The target is the IrrE N-terminal-like domain-containing protein from Enterococcus.

Target sequence: MFKYLKEYVDFSVRVNDYISTIMLDNEISCESYNYSRIWKLMQSQGAVIRGFQFNDIASEQIAGLLIQDPLETTIGFNRELDEKSKNFIISHEITHYLFHMDKQNQLFYDTVRDIRSCEHKQLQEFQANIGASIILVPDRVLFYSLKKGWDLSQISDSFGISEDHLVMRLIQMMQANLGLSFRTAKKHTDLFCGTGRVTSVQLATKLEYQIERPNYFTEIV

Starting minibinder: MSEKEKFEIMVEAVIEEVKKVLKREFGYTDKDLEDYNKEVSDDGAIYLKFLSDTGKQVRLFLLN

All structures and binding changes described here are computed predictions, not measurements.

Q: If we introduce p.Val14His and p.Leu63Thr into the binder, should we expect it to improve?

A: No, expect no meaningful change. In the binder's helix, His14 keeps valine's packing against target Ala58, Gln61 and Ile62 and adds a hydrogen bond to Gln61. Near the binder's C-terminus, Thr63 loses most of leucine's packing and its backbone hydrogen bond to target Gln61. Gain and loss may cancel. The starting design remains the incumbent, the best so far.

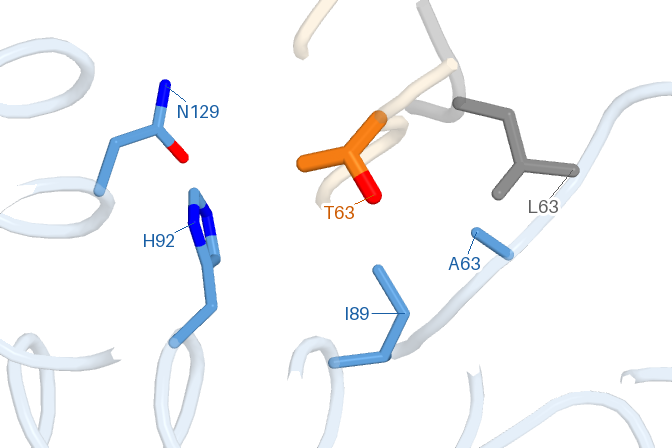
The p.Leu63Thr site near target Ala63, Ile89 and His92, with the old binder laid onto the new pose, the old side chain gray, the new one orange and target residues blue. These views use one predicted model apiece and draw its polar contacts as dashes; the description keeps to bonds found in a majority of the models.

Q: Would the binder bind better or worse after p.Ser41Ile and p.Leu63Lys?

A: Better, by prediction. On the binder's first strand, Ser41 only grazes target Glu125, whereas Ile41 rests against target Lys121 and Gln122, whose carbon stems can accept a nonpolar neighbour. Binder Lys63 keeps the backbone bond to target Gln61 and adds a hydrogen bond to the backbone of target Ser59. Either mutation could be responsible, and both enter the incumbent.

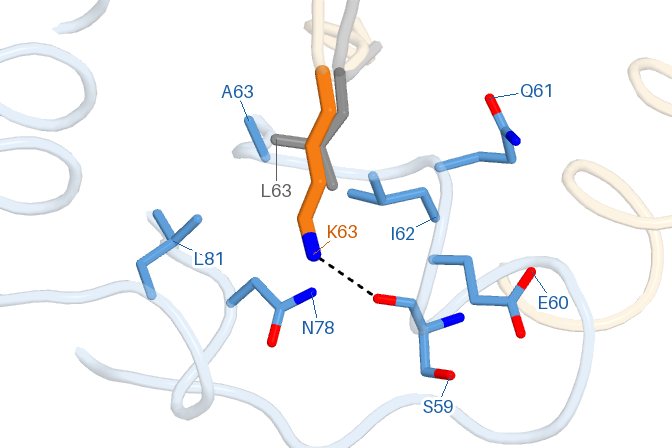
The p.Leu63Lys site with target Ser59 through Ala63, Asn78 and Leu81.

Q: Does p.Asp42Phe make the binder stick better to the target?

A: Yes, it improves predicted binding. This binder loop residue gives up a hydrogen bond to target Gln122 but still lies against it, and binder Arg59 gains a hydrogen bond to target Gln124. A ring may cover this surface better, or removing a negative charge near target Glu125 may help. Phe42 is carried forward.

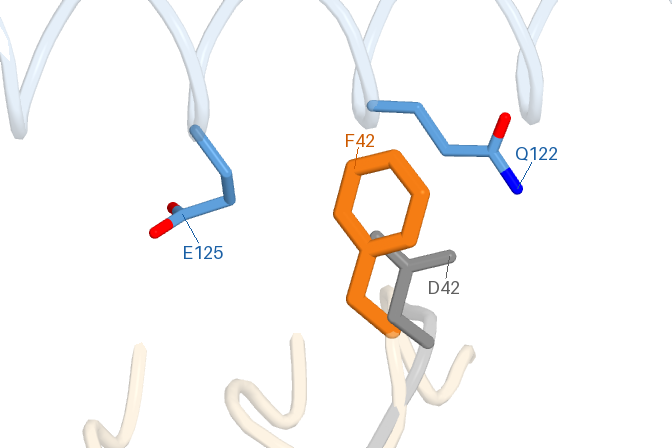
The p.Asp42Phe site with target Gln122 and Glu125.

Q: Would ordering the mutant with p.Phe42Thr and p.Phe61Leu give me a better binder than the incumbent?

A: No, a worse one is predicted. Binder Thr42 hardly reaches target Gln122. On the binder's third strand, Leu61 preserves the backbone bonds to target Ala63 and Gly64 but loses the ring's contacts with target Leu65, Leu66, Glu93, His96 and Glu125. Leucine probably underfills this pocket, though the two mutations are not separated. Neither is kept.

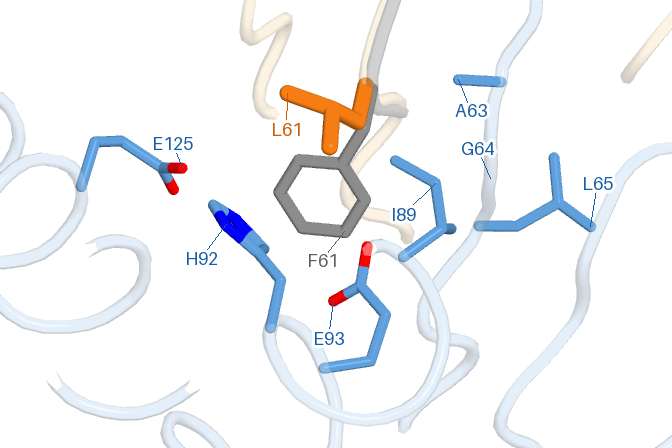
The p.Phe61Leu site with target Ala63, Gly64, Leu65, Ile89, His92, Glu93 and Glu125.

Q: If we introduce p.Ile41Asn, should we expect an improvement?

A: No, expect a decline. The incumbent's Ile41 lies across target Lys121, Gln122 and Glu125, while asparagine only brushes Lys121 and Glu125. Binder Phe42 and Tyr47 also lose packing on that helix. Since asparagine is similar in size but polar, the site appears to prefer a hydrophobic side chain. Ile41 stays.

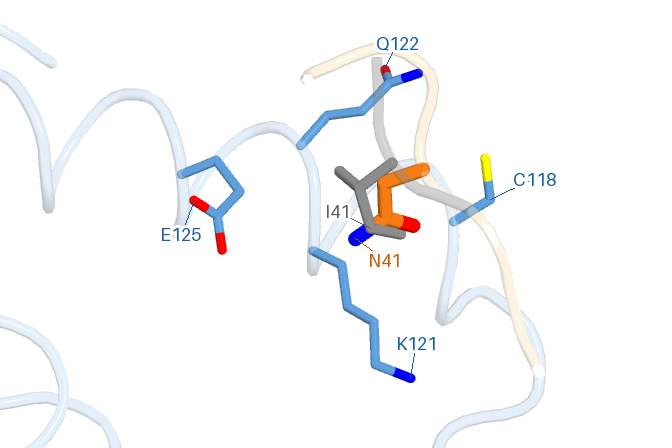
The p.Ile41Asn site with target Cys118, Lys121, Gln122 and Glu125.

Q: Would binding be better or worse after p.Glu25Val and p.Glu39Ser?

A: Far worse, according to the prediction. Binder Val25 still touches target Phe52 but cannot form glutamate's salt bridge to target Arg50. Binder Ser39 replaces a salt bridge to target Lys121 with a hydrogen bond. Losing charge pairs on both sides of the interface plausibly explains the drop, but each mutation's share is unknown. The incumbent stands.

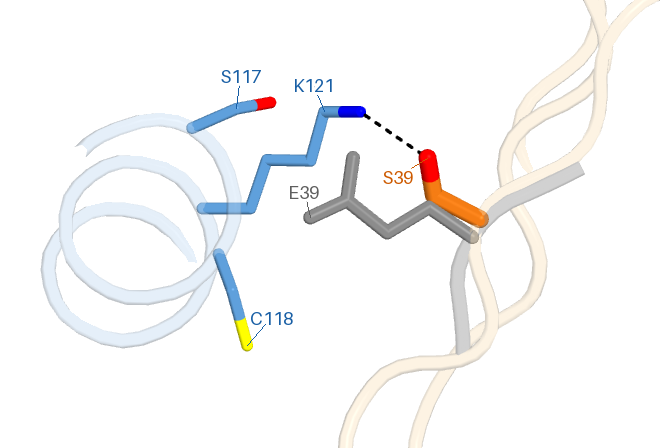
The p.Glu39Ser site with target Ser117, Cys118 and Lys121.

Q: Do p.Tyr47Arg and p.Leu60Lys make the binder stick better?

A: No, predicted binding is far worse. In the incumbent, Tyr47 on the second strand lies against target Lys121 and hydrogen-bonds to target Glu125, while Leu60 on the third meets target Leu65. The mutant cannot be placed reliably on the target, so its contacts are unknown. A positive charge beside target Lys121, or one on a hydrophobic patch, could be to blame. Both mutations are dropped.

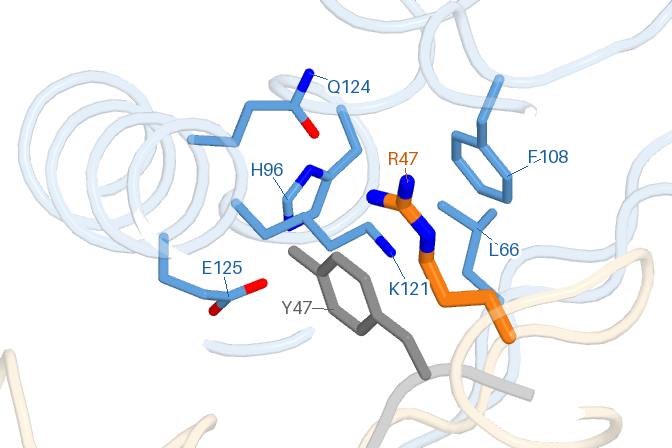
The p.Tyr47Arg site, with the mutant laid onto the earlier design's pose, near target Leu66, His96, Phe108, Lys121, Gln124 and Glu125.

Q: Would ordering p.Leu22Tyr with p.Asn64Tyr give me a better binder than I have now?

A: No, expect a much worse one. Binder Tyr22 contacts target Ile67 as leucine does, and binder residue 64 has no lasting contact in either form. Elsewhere, binder Phe26, Ile41 and Phe42 lose packing on target Thr74, Glu125 and Gln122, respectively. The bulkier ring at 22 might displace the binder's helix, but the local contacts do not explain so large a fall. Neither mutation is retained.

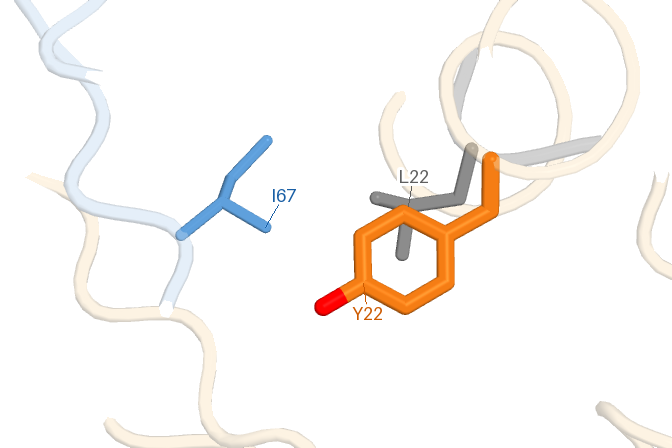
The p.Leu22Tyr site with target Ile67.

Q: If we introduce p.Lys56Leu, should we expect the binder to improve?

A: Yes, improvement is expected. In the loop before the binder's third strand, lysine skims target Gln68, Asp69 and Pro70, and leucine sits just as lightly on target Ile67, Gln68 and Asp69. The contacts offer no clear reason for the gain. Leu56 joins the incumbent.

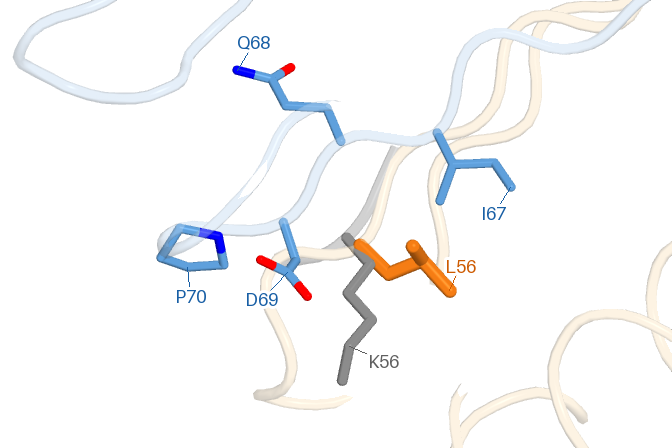
The p.Lys56Leu site with target Ile67 through Pro70.

Q: Would the binder bind better or worse after p.Phe42His?

A: Neither, predicted binding is similar. Binder His42 touches target Gln122 more lightly than phenylalanine does, and binder Ile41 loses contact with target Glu125. Close packing at 42 therefore seems dispensable, and what the two residues share, a ring without aspartate's charge, may matter more. Phe42 stays.

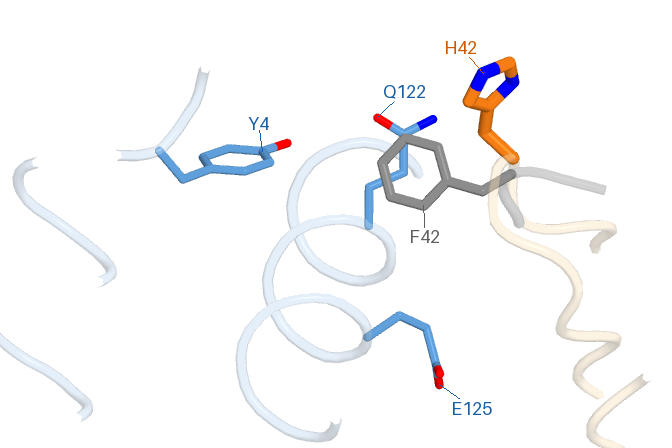
The p.Phe42His site with target Tyr4, Gln122 and Glu125.

Q: Does p.Arg24Lys help the binder hold the target?

A: No, modelled binding stays roughly where it is. Arg24, in the binder's helix, makes only glancing contact with target Gln53, and lysine finds no steady partner. The swap preserves charge at the rim of the interface, where there is probably little to lose. The incumbent is unchanged.

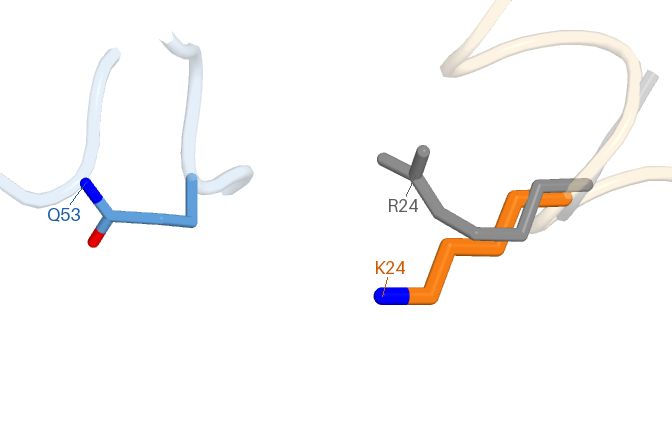
The p.Arg24Lys site with target Gln53.

Q: Would ordering p.Glu17Met give me a better binder?

A: No, an equivalent one is predicted. Binder Glu17 hydrogen-bonds to the side chain and backbone of target Asn55. Methionine loses those bonds and the contact with target Phe54, but still lies against Asn55 and Ala58. Such bonds may bring little net benefit because water competes for them. Glu17 is retained.

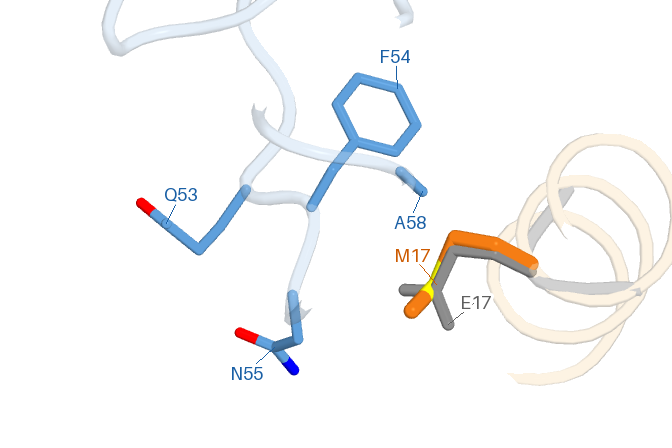
The p.Glu17Met site with target Gln53, Phe54, Asn55 and Ala58.

Q: If we introduce p.Val21Ile, should we expect an improvement?

A: No, expect much the same binding. From the binder's helix, either side chain nestles against target Phe52 and Phe54. This aromatic patch seems to accommodate the extra carbon without rewarding it. Val21 stays.

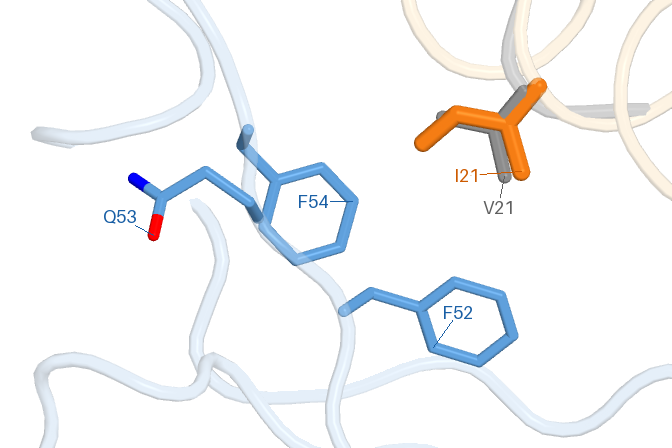
The p.Val21Ile site with target Phe52, Gln53 and Phe54.

Q: Would binding be better or worse after p.Glu25Asp?

A: Neither, it is expected to be similar. Though shorter, binder Asp25 keeps both the salt bridge to target Arg50 and the contact with target Phe52. That is consistent with charge mattering more than length here. The incumbent keeps Glu25.

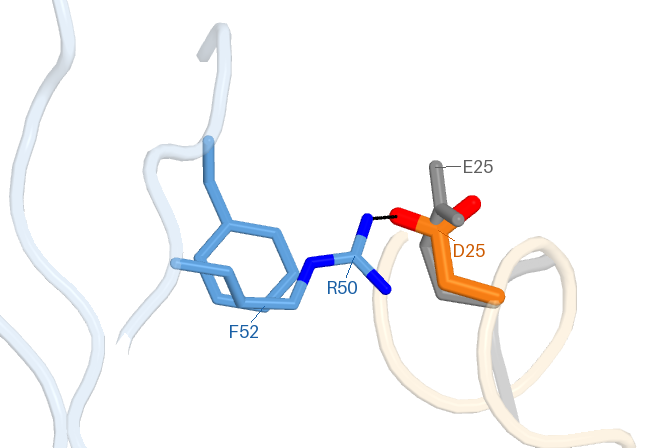
The p.Glu25Asp site with target Arg50 and Phe52.

Q: Do p.Val21Ile and p.Ile41Thr together make the binder stick better?

A: No, they weaken predicted binding. Binder Ile21 again meets target Phe52 and Phe54, but binder Thr41 holds only target Lys121, losing Gln122 and Glu125. Because p.Val21Ile alone changes little, threonine is the likely cause. Like asparagine, it offers less nonpolar surface than isoleucine. The mutant is set aside.

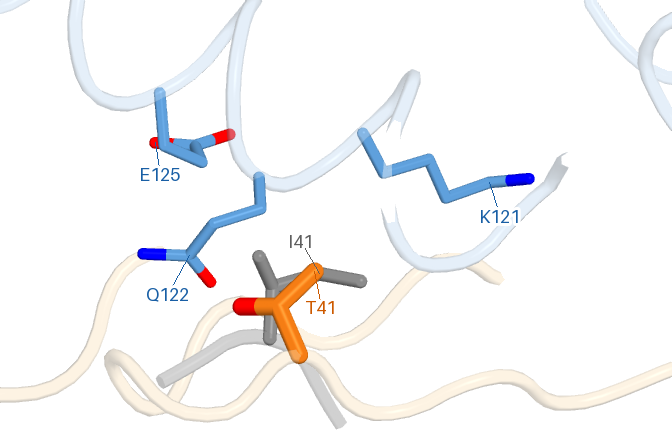
The p.Ile41Thr site with target Lys121, Gln122 and Glu125.

Q: Would ordering p.Leu62Gln give me a better binder than the incumbent?

A: No, the prediction is a worse binder. Leu62, at the end of the binder's third strand, leans on target Gln61, whereas glutamine only skirts target Gln61, Ile62 and Ala63. Binder Leu60 and Phe61 also lose packing on target Ile62 and Gly64, respectively, suggesting that a polar residue here loosens the strand's fit. Leu62 stays.

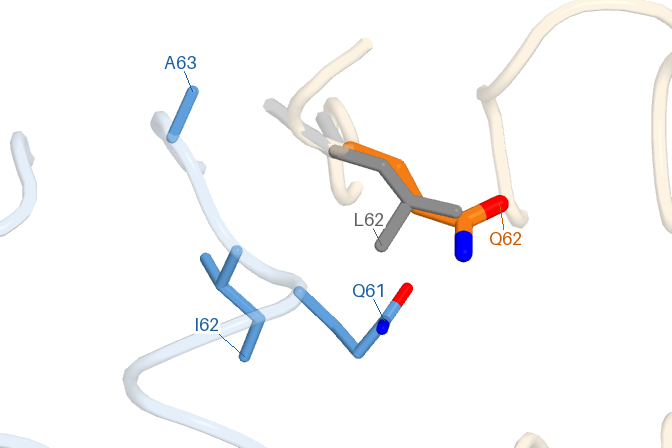
The p.Leu62Gln site with target Gln61, Ile62 and Ala63.

Q: If we introduce p.Glu39Thr and p.Leu60Ile, should we expect the binder to improve?

A: No, expect no real change. Binder Thr39 trades the salt bridge to target Lys121 for a hydrogen bond, while binder Ile60 keeps contact with target Ile62 and adds Leu65. Unless that packing compensates, this salt bridge looks dispensable, which casts suspicion on p.Glu25Val in the earlier mutant lacking both glutamates. Neither mutation is adopted.

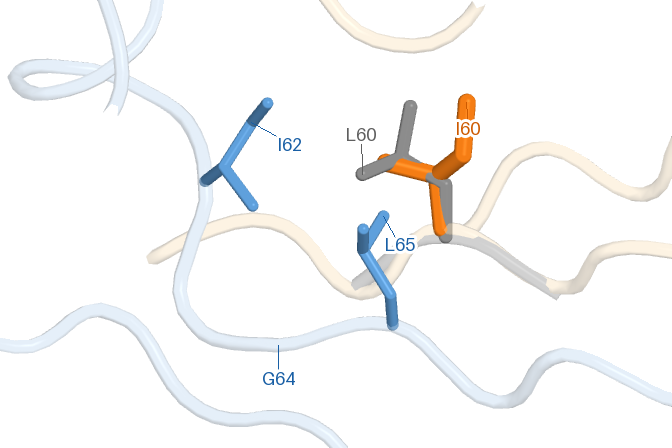
The p.Leu60Ile site with target Ile62, Gly64 and Leu65.

Q: Would the binder bind better or worse after p.Lys49Ser?

A: Neither, the predictions are alike. At this position on the binder's second strand, neither lysine nor serine makes lasting contact with the target, which probably explains the indifference. The incumbent stands.

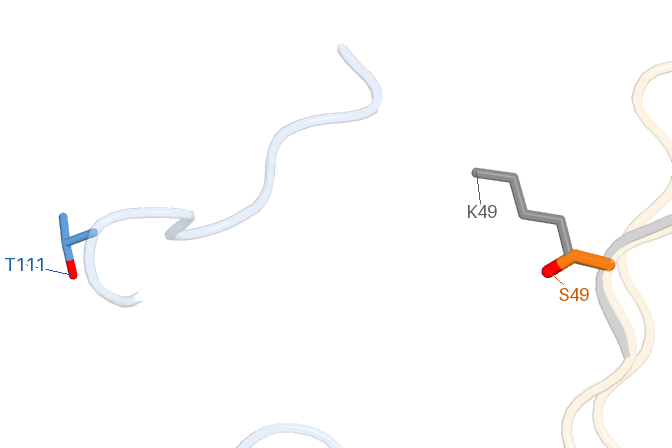
The p.Lys49Ser site with target Thr111.

The best design overall carries p.Ser41Ile, p.Asp42Phe, p.Lys56Leu and p.Leu63Lys. It ranks far above the start in predicted binding, and its interface is modelled with confidence.

Final sequence: MSEKEKFEIMVEAVIEEVKKVLKREFGYTDKDLEDYNKEVIFDGAIYLKFLSDTGLQVRLFLKN

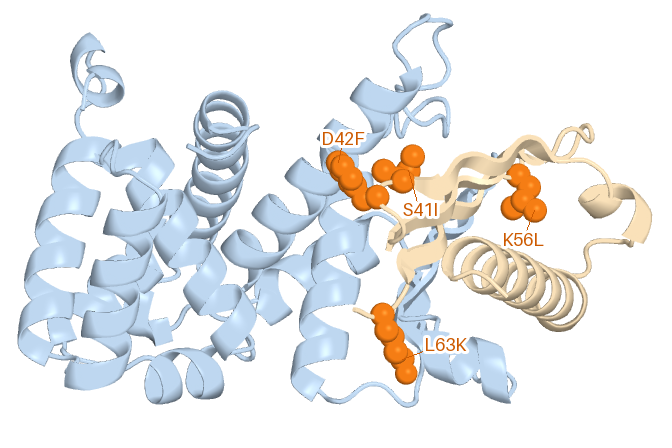
The whole final complex, with the target pale blue, the binder pale orange and the side chains that differ from the start as orange spheres.

The predictions favor a binder whose residues 57 to 63 pair, backbone to backbone, with the target's stretch from Gln61 to Gln68. Along that segment they favor a large aromatic at binder position 61, reaching target Ile89, His92 and His96, flanked by aliphatic residues at binder positions 60 and 62. Binder Arg59 supplies hydrogen bonds, and Leu56 helps for reasons that remain unclear. Binder Lys63 fits well, although its benefit is never isolated.

Against the target helix bearing Lys121, Gln122 and Glu125, the clearest preference is for hydrophobic isoleucine at binder position 41, accompanied by phenylalanine or histidine at 42 and a hydrogen-bonding tyrosine at 47. On the binder's helix, the favored designs have valine or isoleucine at 21 facing target Phe52 and Phe54, leucine at 22 facing target Ile67, and an acid at 25 facing target Arg50. Binder positions 17, 24 and 49 tolerate the substitutions tried.

The predictions argue against small polar residues at binder position 41 and glutamine at 62. With less certainty, because these mutations come in pairs, they also argue against shrinking binder Phe61, removing the acid at 25, enlarging Leu22 or placing positive charges at 47 and 60.